# Fitting a minibinder to an acyl carrier protein

One serine sets this site apart: the one in the Asp-Ser-Leu motif, where acyl carrier proteins normally bear their phosphopantetheine arm. The target is such a protein from a Geodermatophilaceae bacterium, and the binder is an 87-residue minibinder.

Target sequence: MTSTLTDDRTEVLAALRREIGRVRPDLPADLDGAARLMTDLGLDSLDVVELVARVEESFRICVADEDWPTLRCLNRIADHVIAHSALERG

Starting binder: SNFIPREYRDDLREIFKENSREFIEKLLSGEIPIQAVIESDTYLEEVYDNARKDVRKRGVKISDRLLKFYLKRFVIFDYYVLKEALQ

A model of the two together, with the target as the first chain:
């Protein structure tokens, strides 16, 4: 059985749920990927910046400063990770 | 470690909010263009200096590198969140 982009996205979202749980352990484990980080989940800007820094380390990517405004929910972060996780996928 | 020290997280949240507010108002008014901030730390030097003073005052143990990294990204992200809310 071969991996697909859908399988990769599922794995990325699972990792993102783990990372947000490290930043905000008070949140449920089964977060909707479309929930807005700040307005729906109650993260403030420091929480989001820390979340993204943890994502950068976990996936070995750098999020350019101009891309930070787009990272408003887990689905958008996952899209960014998939687009920028390059080393083993060539 | 490249992460916010857990024990100082509440202090850093307050330091960042207090020291970025006036600067973000200048971004929102257009006095300072956001692209200039993205491309250079020059506009943030006073913000960094004031944050360092508060870090020292509170006894927060964080490297200068991590302080500047998180504070810059806090400013950029908070600006875009507020800008979007004002549409």
């Amino acid at each position: 059985m071969t991996s697909t982009l859908t399988d990769d996205r599922t794995e990325v979202l699972a990792a993102l749920r783990r990372e947000i749980g490290r930043v905000r352990p008070d949140l449920p484990a089964d977060l909707d990927g479309a929930a807005r980080l700040m307005t729906d989940l109650g993260l403030d800007s420091l929480d989001v910046v820390e979340l993204v820094a943890r994502v950068e380390e976990s996936f070995r990517i750098c999020v350019a400063d101009e891309d930070w405004p787009t990272l408003r929910c887990l689905n958008r972060i996952a899209d960014h990770v998939i687009a920028h996780s390059a080393l083993e996928r060539g | 470690s490249n992460f916010i020290p857990r024990e100082y997280r509440d202090d850093l949240r307050e330091i960042f909010k207090e020291n970025s507010r006036e600067f973000i108002e200048k971004l929102l008014s257009g006095e300072i263009p956001i692209q200039a901030v993205i491309e250079s730390d020059t506009y943030l030097e006073e913000v960094y200096d004031n944050a360092r003073k508060d870090v020292r005052k509170r006894g927060v143990k964080i490297s200068d590198r991590l302080l500047k990294f998180y504070l810059k990204r806090f400013v950029i992200f908070d600006y875009y969140v507020l800008k979007e809310a004002l549409q």

All structures here, and all verdicts on whether binding rises, falls or holds steady, come from computation rather than measurement. Each trial makes replacements in the incumbent, the best binder so far, and is compared with it.

## Trial 1: Tyr70Arg/Arg73His

Is Tyr70Arg/Arg73His favourable or unfavourable for binding?

Prediction: Unfavourable. On the binder's fourth helix, Arg70 gives up the tyrosine's contact with target Ala53 and pairs with target Glu50, which loses its salt bridge to binder Arg9. His73 turns a salt bridge with target Asp65 into a hydrogen bond. Either replacement could be responsible, and the starting design stays.

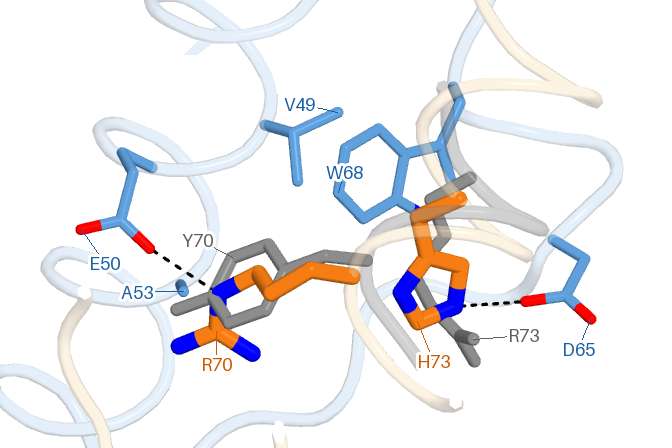
Tyr70Arg/Arg73His near target Val49, Glu50 and Asp65, with old side chains gray, new ones orange and target residues blue. Here and below, any dashes link polar atoms that lie close in one sampled model; the discussion ignores those that don't recur across predictions.

## Trial 2: Arg9Lys/Ile38Tyr/Arg73His

How would you describe the impact of Arg9Lys/Ile38Tyr/Arg73His on binding?

Prediction: Positive, most likely. Lys9, in the first helix, keeps the salt bridges to target Asp47 and Glu50 and adds contact with Leu46. The larger Tyr38, in the second helix, reaches target Glu66 as well as Asp65, and His73 again hydrogen-bonds to Asp65. Broader packing may explain the gain. All three replacements enter the incumbent.

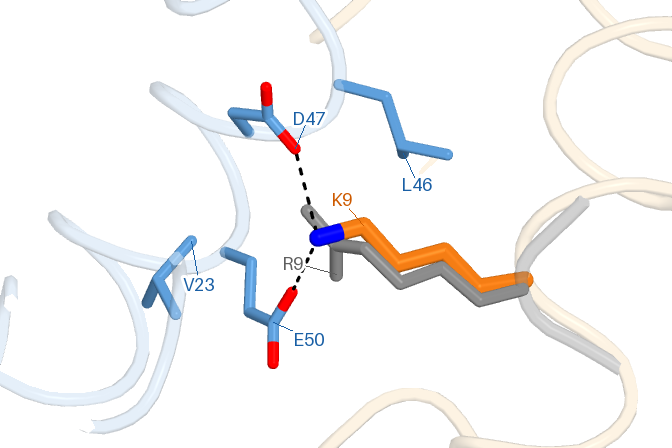
Arg9Lys beside target Leu46, Asp47 and Glu50.

## Trial 3: Leu12Val/Phe16Glu/Phe74Ile

Is the effect of Leu12Val/Phe16Glu/Phe74Ile on affinity enhancing, neutral or detrimental?

Prediction: Neutral. Glu16 loses the phenylalanine's contact with target Leu46, but nearby Val12 moves closer to that leucine, and Ile74 still covers it and target Ser45. The nonpolar cover seems merely redistributed. The incumbent stays.

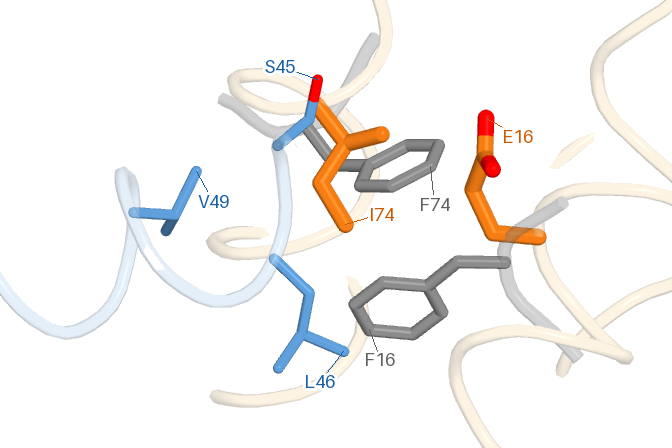
Phe16Glu and Phe74Ile around target Ser45, Leu46 and Val49.

## Trial 4: Arg13Thr/Phe16Tyr/Phe74Met

Does Arg13Thr/Phe16Tyr/Phe74Met favour or disfavour binding?

Prediction: Neither; it looks neutral. Thr13 forfeits the first helix's salt bridges to target Asp44 and Asp47, and Tyr16 only grazes target Ser45. Met74 preserves the packing against Ser45 and Leu46. The lost bridges appear dispensable in this combination, and the incumbent is unchanged.

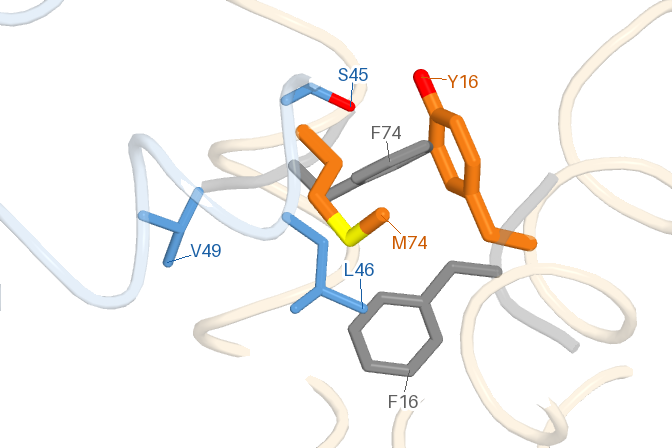
Phe16Tyr and Phe74Met near target Ser45, Leu46 and Val49.

## Trial 5: Lys17Asn/Tyr38Lys/Ile76His

What impact does Lys17Asn/Tyr38Lys/Ile76His have on binding?

Prediction: Strongly negative, most likely. Tyr38 lay against target Asp65 and Glu66, Ile76 against Asp65 and Pro69, and Lys17 brushed Asp44. None of their successors holds a lasting contact. Losing both supports around Asp65 is a plausible cause, and the replacements are discarded.

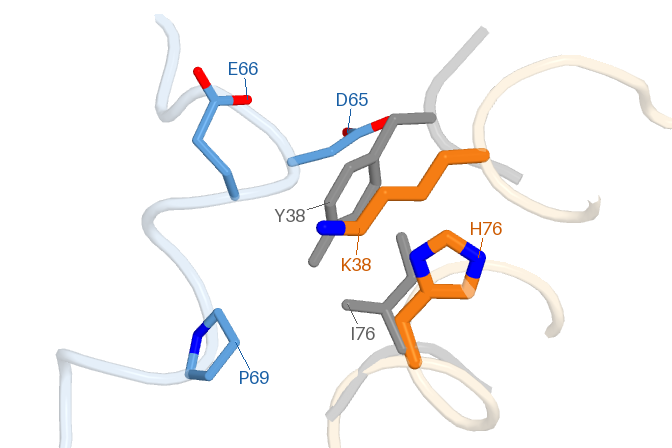
Tyr38Lys and Ile76His with target Asp65, Glu66 and Pro69.

## Trial 6: Phe3Gln/Tyr80Ser

How would you classify Phe3Gln/Tyr80Ser: enhancing, neutral or detrimental to affinity?

Prediction: Enhancing. In the N-terminal loop, Gln3 largely withdraws from target Arg54 and Glu57, while binder Ser1 gains a hydrogen bond to Glu57. Ser80 keeps the contact with target Pro69 and adds a hydrogen bond to target Arg72. These charged edges may suit polar groups better than aromatic rings. Both replacements join the incumbent.

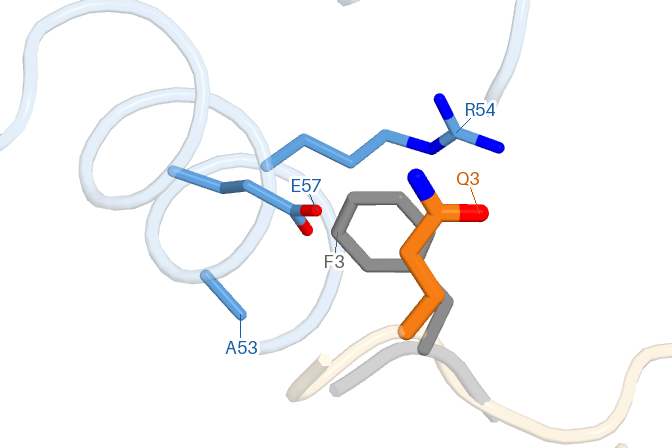
Phe3Gln beside target Ala53, Arg54 and Glu57.

## Trial 7: Phe74Gln/Phe77Arg

State whether Phe74Gln/Phe77Arg is favourable or unfavourable for binding.

Prediction: Very unfavourable. Phe77 sat among target Met38, Ser45, Val48, Trp68, Pro69 and Arg72, whereas Arg77 retains only Met38. Gln74 hydrogen-bonds to target Ser45 but leaves Leu46, and the binder shifts position. A charge probably fits poorly in the largely nonpolar pocket Phe77 occupied. The incumbent stays.

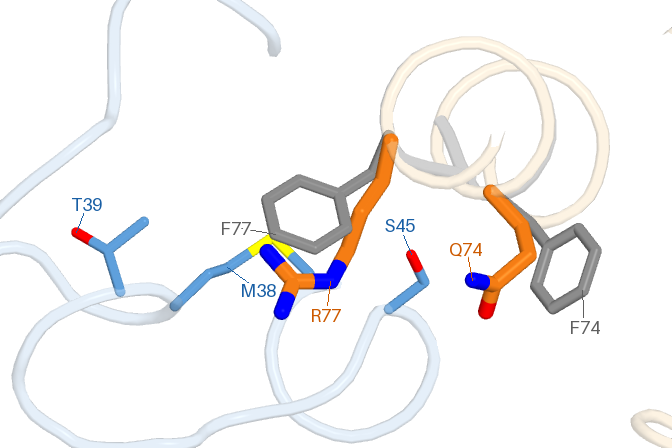
Phe74Gln/Phe77Arg near target Met38, Thr39 and Ser45, with the old binder laid onto the new pose.

## Trial 8: Val60Ile/His73Leu/Phe77Val

How does Val60Ile/His73Leu/Phe77Val affect binding?

Prediction: Negligibly, most likely. Leu73 cannot hydrogen-bond to target Asp65 but still meets Val49 and Trp68. Val77 reaches less far than phenylalanine, yet stays against target Val48 and Trp68, suggesting that a smaller hydrophobic group can serve. Loop position 60 remains outside the interface. Nothing is carried forward.

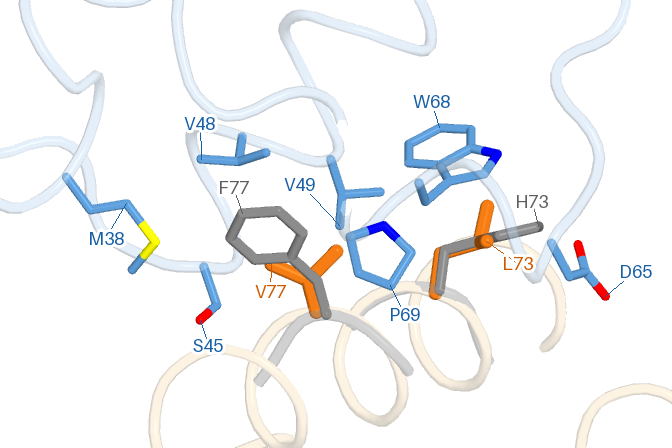
His73Leu and Phe77Val among target Val48, Val49, Asp65 and Trp68.

## Trial 9: Phe74Asp/Phe77Tyr

Is Phe74Asp/Phe77Tyr enhancing, neutral or detrimental for affinity?

Prediction: Neutral. Asp74 exchanges packing for hydrogen bonds to target Ser45 and the Leu46 backbone, a natural arrangement for a carboxylate at the start of a helix. Tyr77 keeps a ring in the pocket and bonds to the backbone of target Leu71. Polarity at 74 is tolerated here, pointing to Arg77 as the likelier problem in trial 7. The incumbent stays.

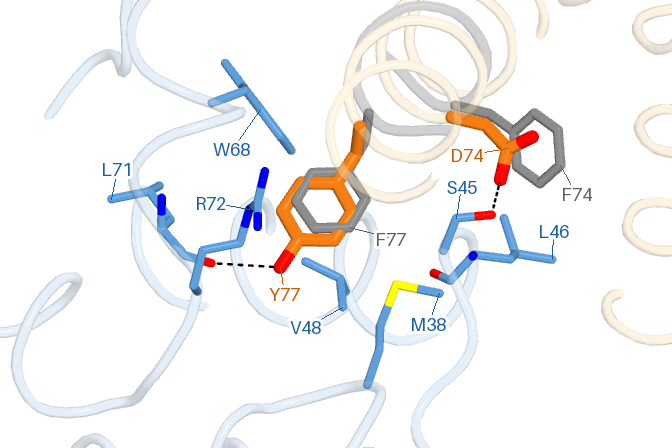
Phe74Asp/Phe77Tyr with target Ser45, Leu46, Trp68 and Leu71.

## Trial 10: Ser1Glu/Lys9Thr/Glu84Lys

Would Ser1Glu/Lys9Thr/Glu84Lys be favourable or unfavourable for binding?

Prediction: Unfavourable. Glu1 puts a negative charge beside target Glu57, where serine made a hydrogen bond. Thr9 loses the salt bridges to target Asp47 and Glu50. Lys84, on the fourth helix, faces target Arg36 and Arg72, formerly the glutamate's partners. Each plausibly worsens the charge match, and none is kept.

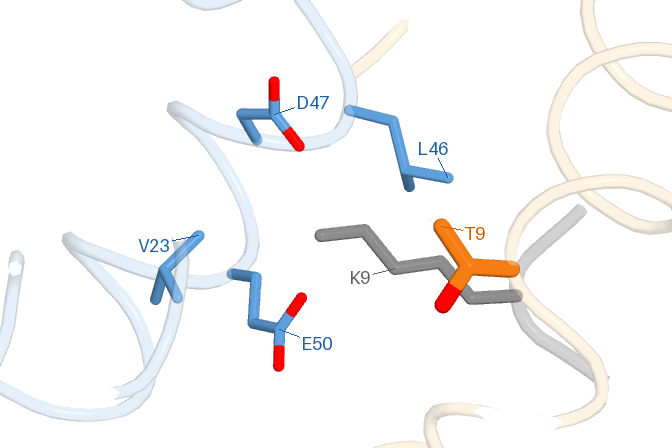
Lys9Thr near target Leu46, Asp47 and Glu50.

## Trial 11: Gln3Arg/Lys72Thr

How would you describe the impact of Gln3Arg/Lys72Thr on binding?

Prediction: Negligible, most likely. Arg3 gains a salt bridge to target Glu57 but also sits near the positive Arg54, and binder Ser1 loses its hydrogen bond. Binder Thr72 drops the lysine's bridge to target Asp65. Gains and losses may cancel, leaving the incumbent in place.

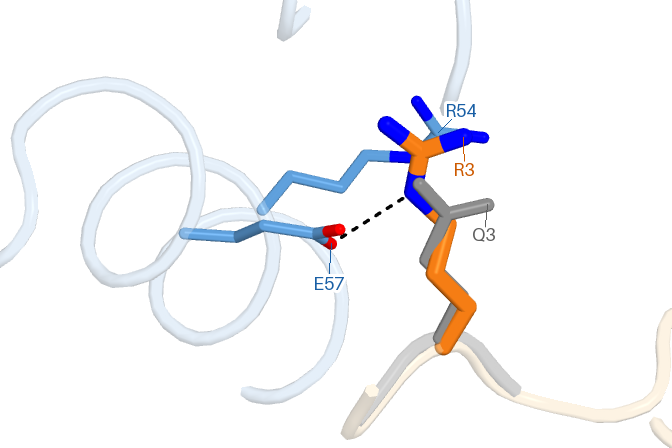
Gln3Arg beside target Arg54 and Glu57.

## Trial 12: Asn2His/Tyr70Ala/Phe77Ile

Classify the effect of Asn2His/Tyr70Ala/Phe77Ile on affinity: enhancing, neutral or detrimental?

Prediction: Neutral. Ala70 surrenders most of the tyrosine's contact with target Leu46, Val49 and Glu50, a loss with surprisingly little consequence. Ile77 holds the pocket at target Met38, Val48 and Trp68, and His2 is as peripheral as the asparagine was. The incumbent stays.

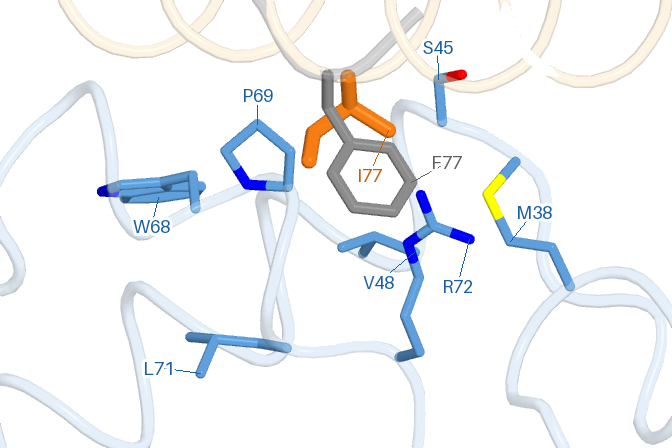
Phe77Ile among target Met38, Ser45, Val48 and Trp68.

## Trial 13: Ile4Phe/Arg13His/Glu84Tyr

Does Ile4Phe/Arg13His/Glu84Tyr favour or disfavour binding?

Prediction: It disfavours binding. Phe4 touches target Leu46 and Glu50, as isoleucine did. His13 and Tyr84 stay in contact but lose their salt bridges, to target Asp44 and Asp47 and to Arg36 and Arg72 respectively. Binder Lys9 also trades target Glu50 for Asp44. Since losing Arg13 was tolerated in trial 4, the cost may be cumulative. These replacements are dropped.

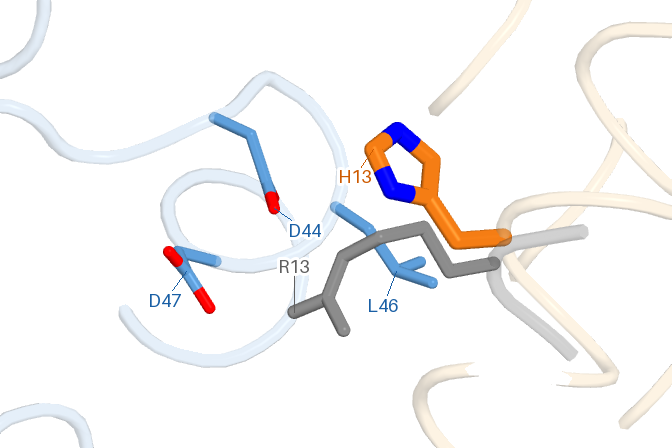
Arg13His beside target Asp44, Leu46 and Asp47.

## Trial 14: Phe69Gln/Phe74Leu

What is the impact of Phe69Gln/Phe74Leu on binding?

Prediction: Negligible, most likely. Binder Gln69 leaves target Ala53 and Trp68 and only skims Glu56, while Leu74 maintains the cover over target Ser45 and Leu46. New hydrogen bonds from the N-terminal loop to target Arg54 and Glu57 may offset the lost ring. The incumbent is retained.

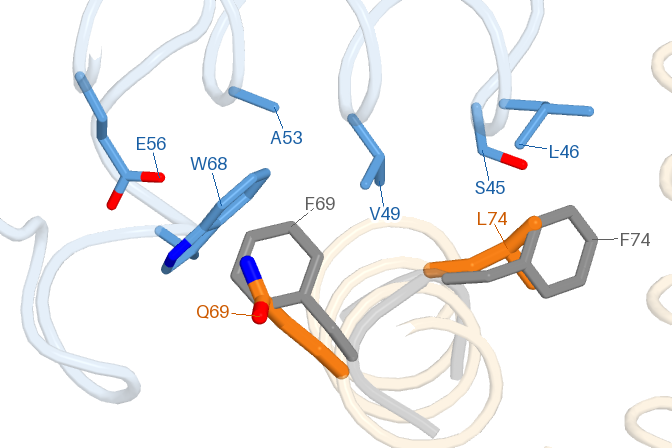
Phe69Gln/Phe74Leu near target Ser45, Leu46, Ala53, Glu56 and Trp68.

## Trial 15: Asn2Ser/Tyr38Ala/Phe77Ile

Is the effect of Asn2Ser/Tyr38Ala/Phe77Ile on affinity enhancing, neutral or detrimental?

Prediction: Neutral. Ser2 hydrogen-bonds to target Glu57 as binder Ser1 lets go, and Ile77 again meets target Val48 and Trp68. Ala38 loses nearly all the tyrosine's contact with target Asp65 and Glu66. That ring seems optional, so trial 5 probably suffered from more than its removal. The incumbent stays.

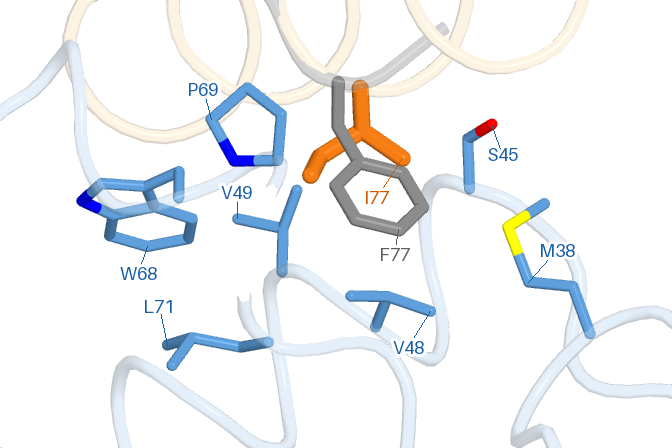
Phe77Ile with target Ser45, Val48 and Trp68.

## Trial 16: Ile4His/Asp78Ala/Glu84Lys

State whether Ile4His/Asp78Ala/Glu84Lys is favourable or unfavourable for binding.

Prediction: Very unfavourable. His4 loses the isoleucine's hold on target Leu46 and Glu50. Ala78, on the fourth helix, cannot make the aspartate's hydrogen bond to target Ser45, and Lys84 again confronts target Arg72. Lost packing, a lost bond and repulsion may all contribute. None of the replacements is kept.

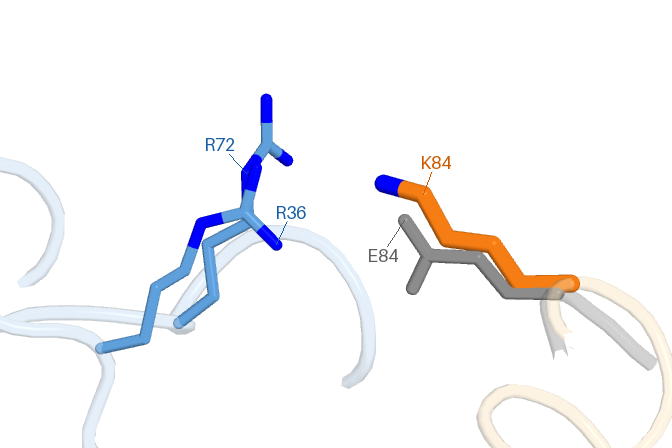
Glu84Lys near target Arg36 and Arg72.

## Trial 17: Arg6Glu/Glu84Ala

How would you describe the impact of Arg6Glu/Glu84Ala on binding?

Prediction: Negligible, most likely. Glu6, in the first helix, swaps a salt bridge with target Glu50 for one with Arg54, though it remains near Glu50's like charge. Ala84 loses its bridges to target Arg36 and Arg72 without adding repulsion, so an acid there appears optional. The incumbent stays.

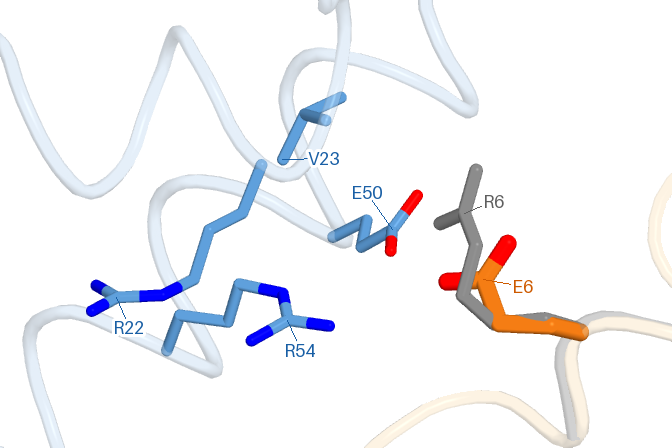
Arg6Glu near target Arg22, Glu50 and Arg54.

## Which design comes out on top?

The incumbent from trial 6 does, carrying Phe3Gln/Arg9Lys/Ile38Tyr/Arg73His/Tyr80Ser. It is predicted to bind better than the starting design, with a confidently modelled interface.

Final binder: SNQIPREYKDDLREIFKENSREFIEKLLSGEIPIQAVYESDTYLEEVYDNARKDVRKRGVKISDRLLKFYLKHFVIFDYSVLKEALQ

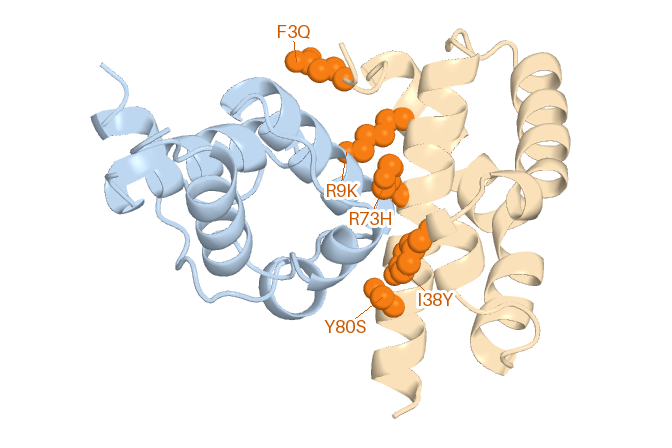
The final complex, with the target pale blue, the binder pale orange and side chains that differ from the start as orange spheres.

## What does this target want from a binder?

Because replacements always come in groups, each preference is an inference. The predictions favour a fourth helix laid across target Ser45, Leu46, Val49 and Trp68, with a hydrophobic side chain at binder position 77 facing target Val48 and Trp68. Phenylalanine, tyrosine, isoleucine and valine all serve there. Position 74 accepts several nonpolar side chains, or a hydrogen-bonding aspartate, and position 73 takes histidine or leucine. Binder Ile4, Ile76 and Asp78 look worth keeping, although the binder's rings at 16, 38, 69 and 70 can each be given up in some combination.

Around that centre, the predictions favour a positive residue at binder position 9 for target Asp47 and Glu50, supported by Arg13, and polar residues at 3 and 80. Position 84 suits glutamate and tolerates alanine. The things to avoid are arginine at 77, lysine at 84 facing the target's arginines, histidine at 4 or 76, and giving up several salt bridges at both ends of the interface at once.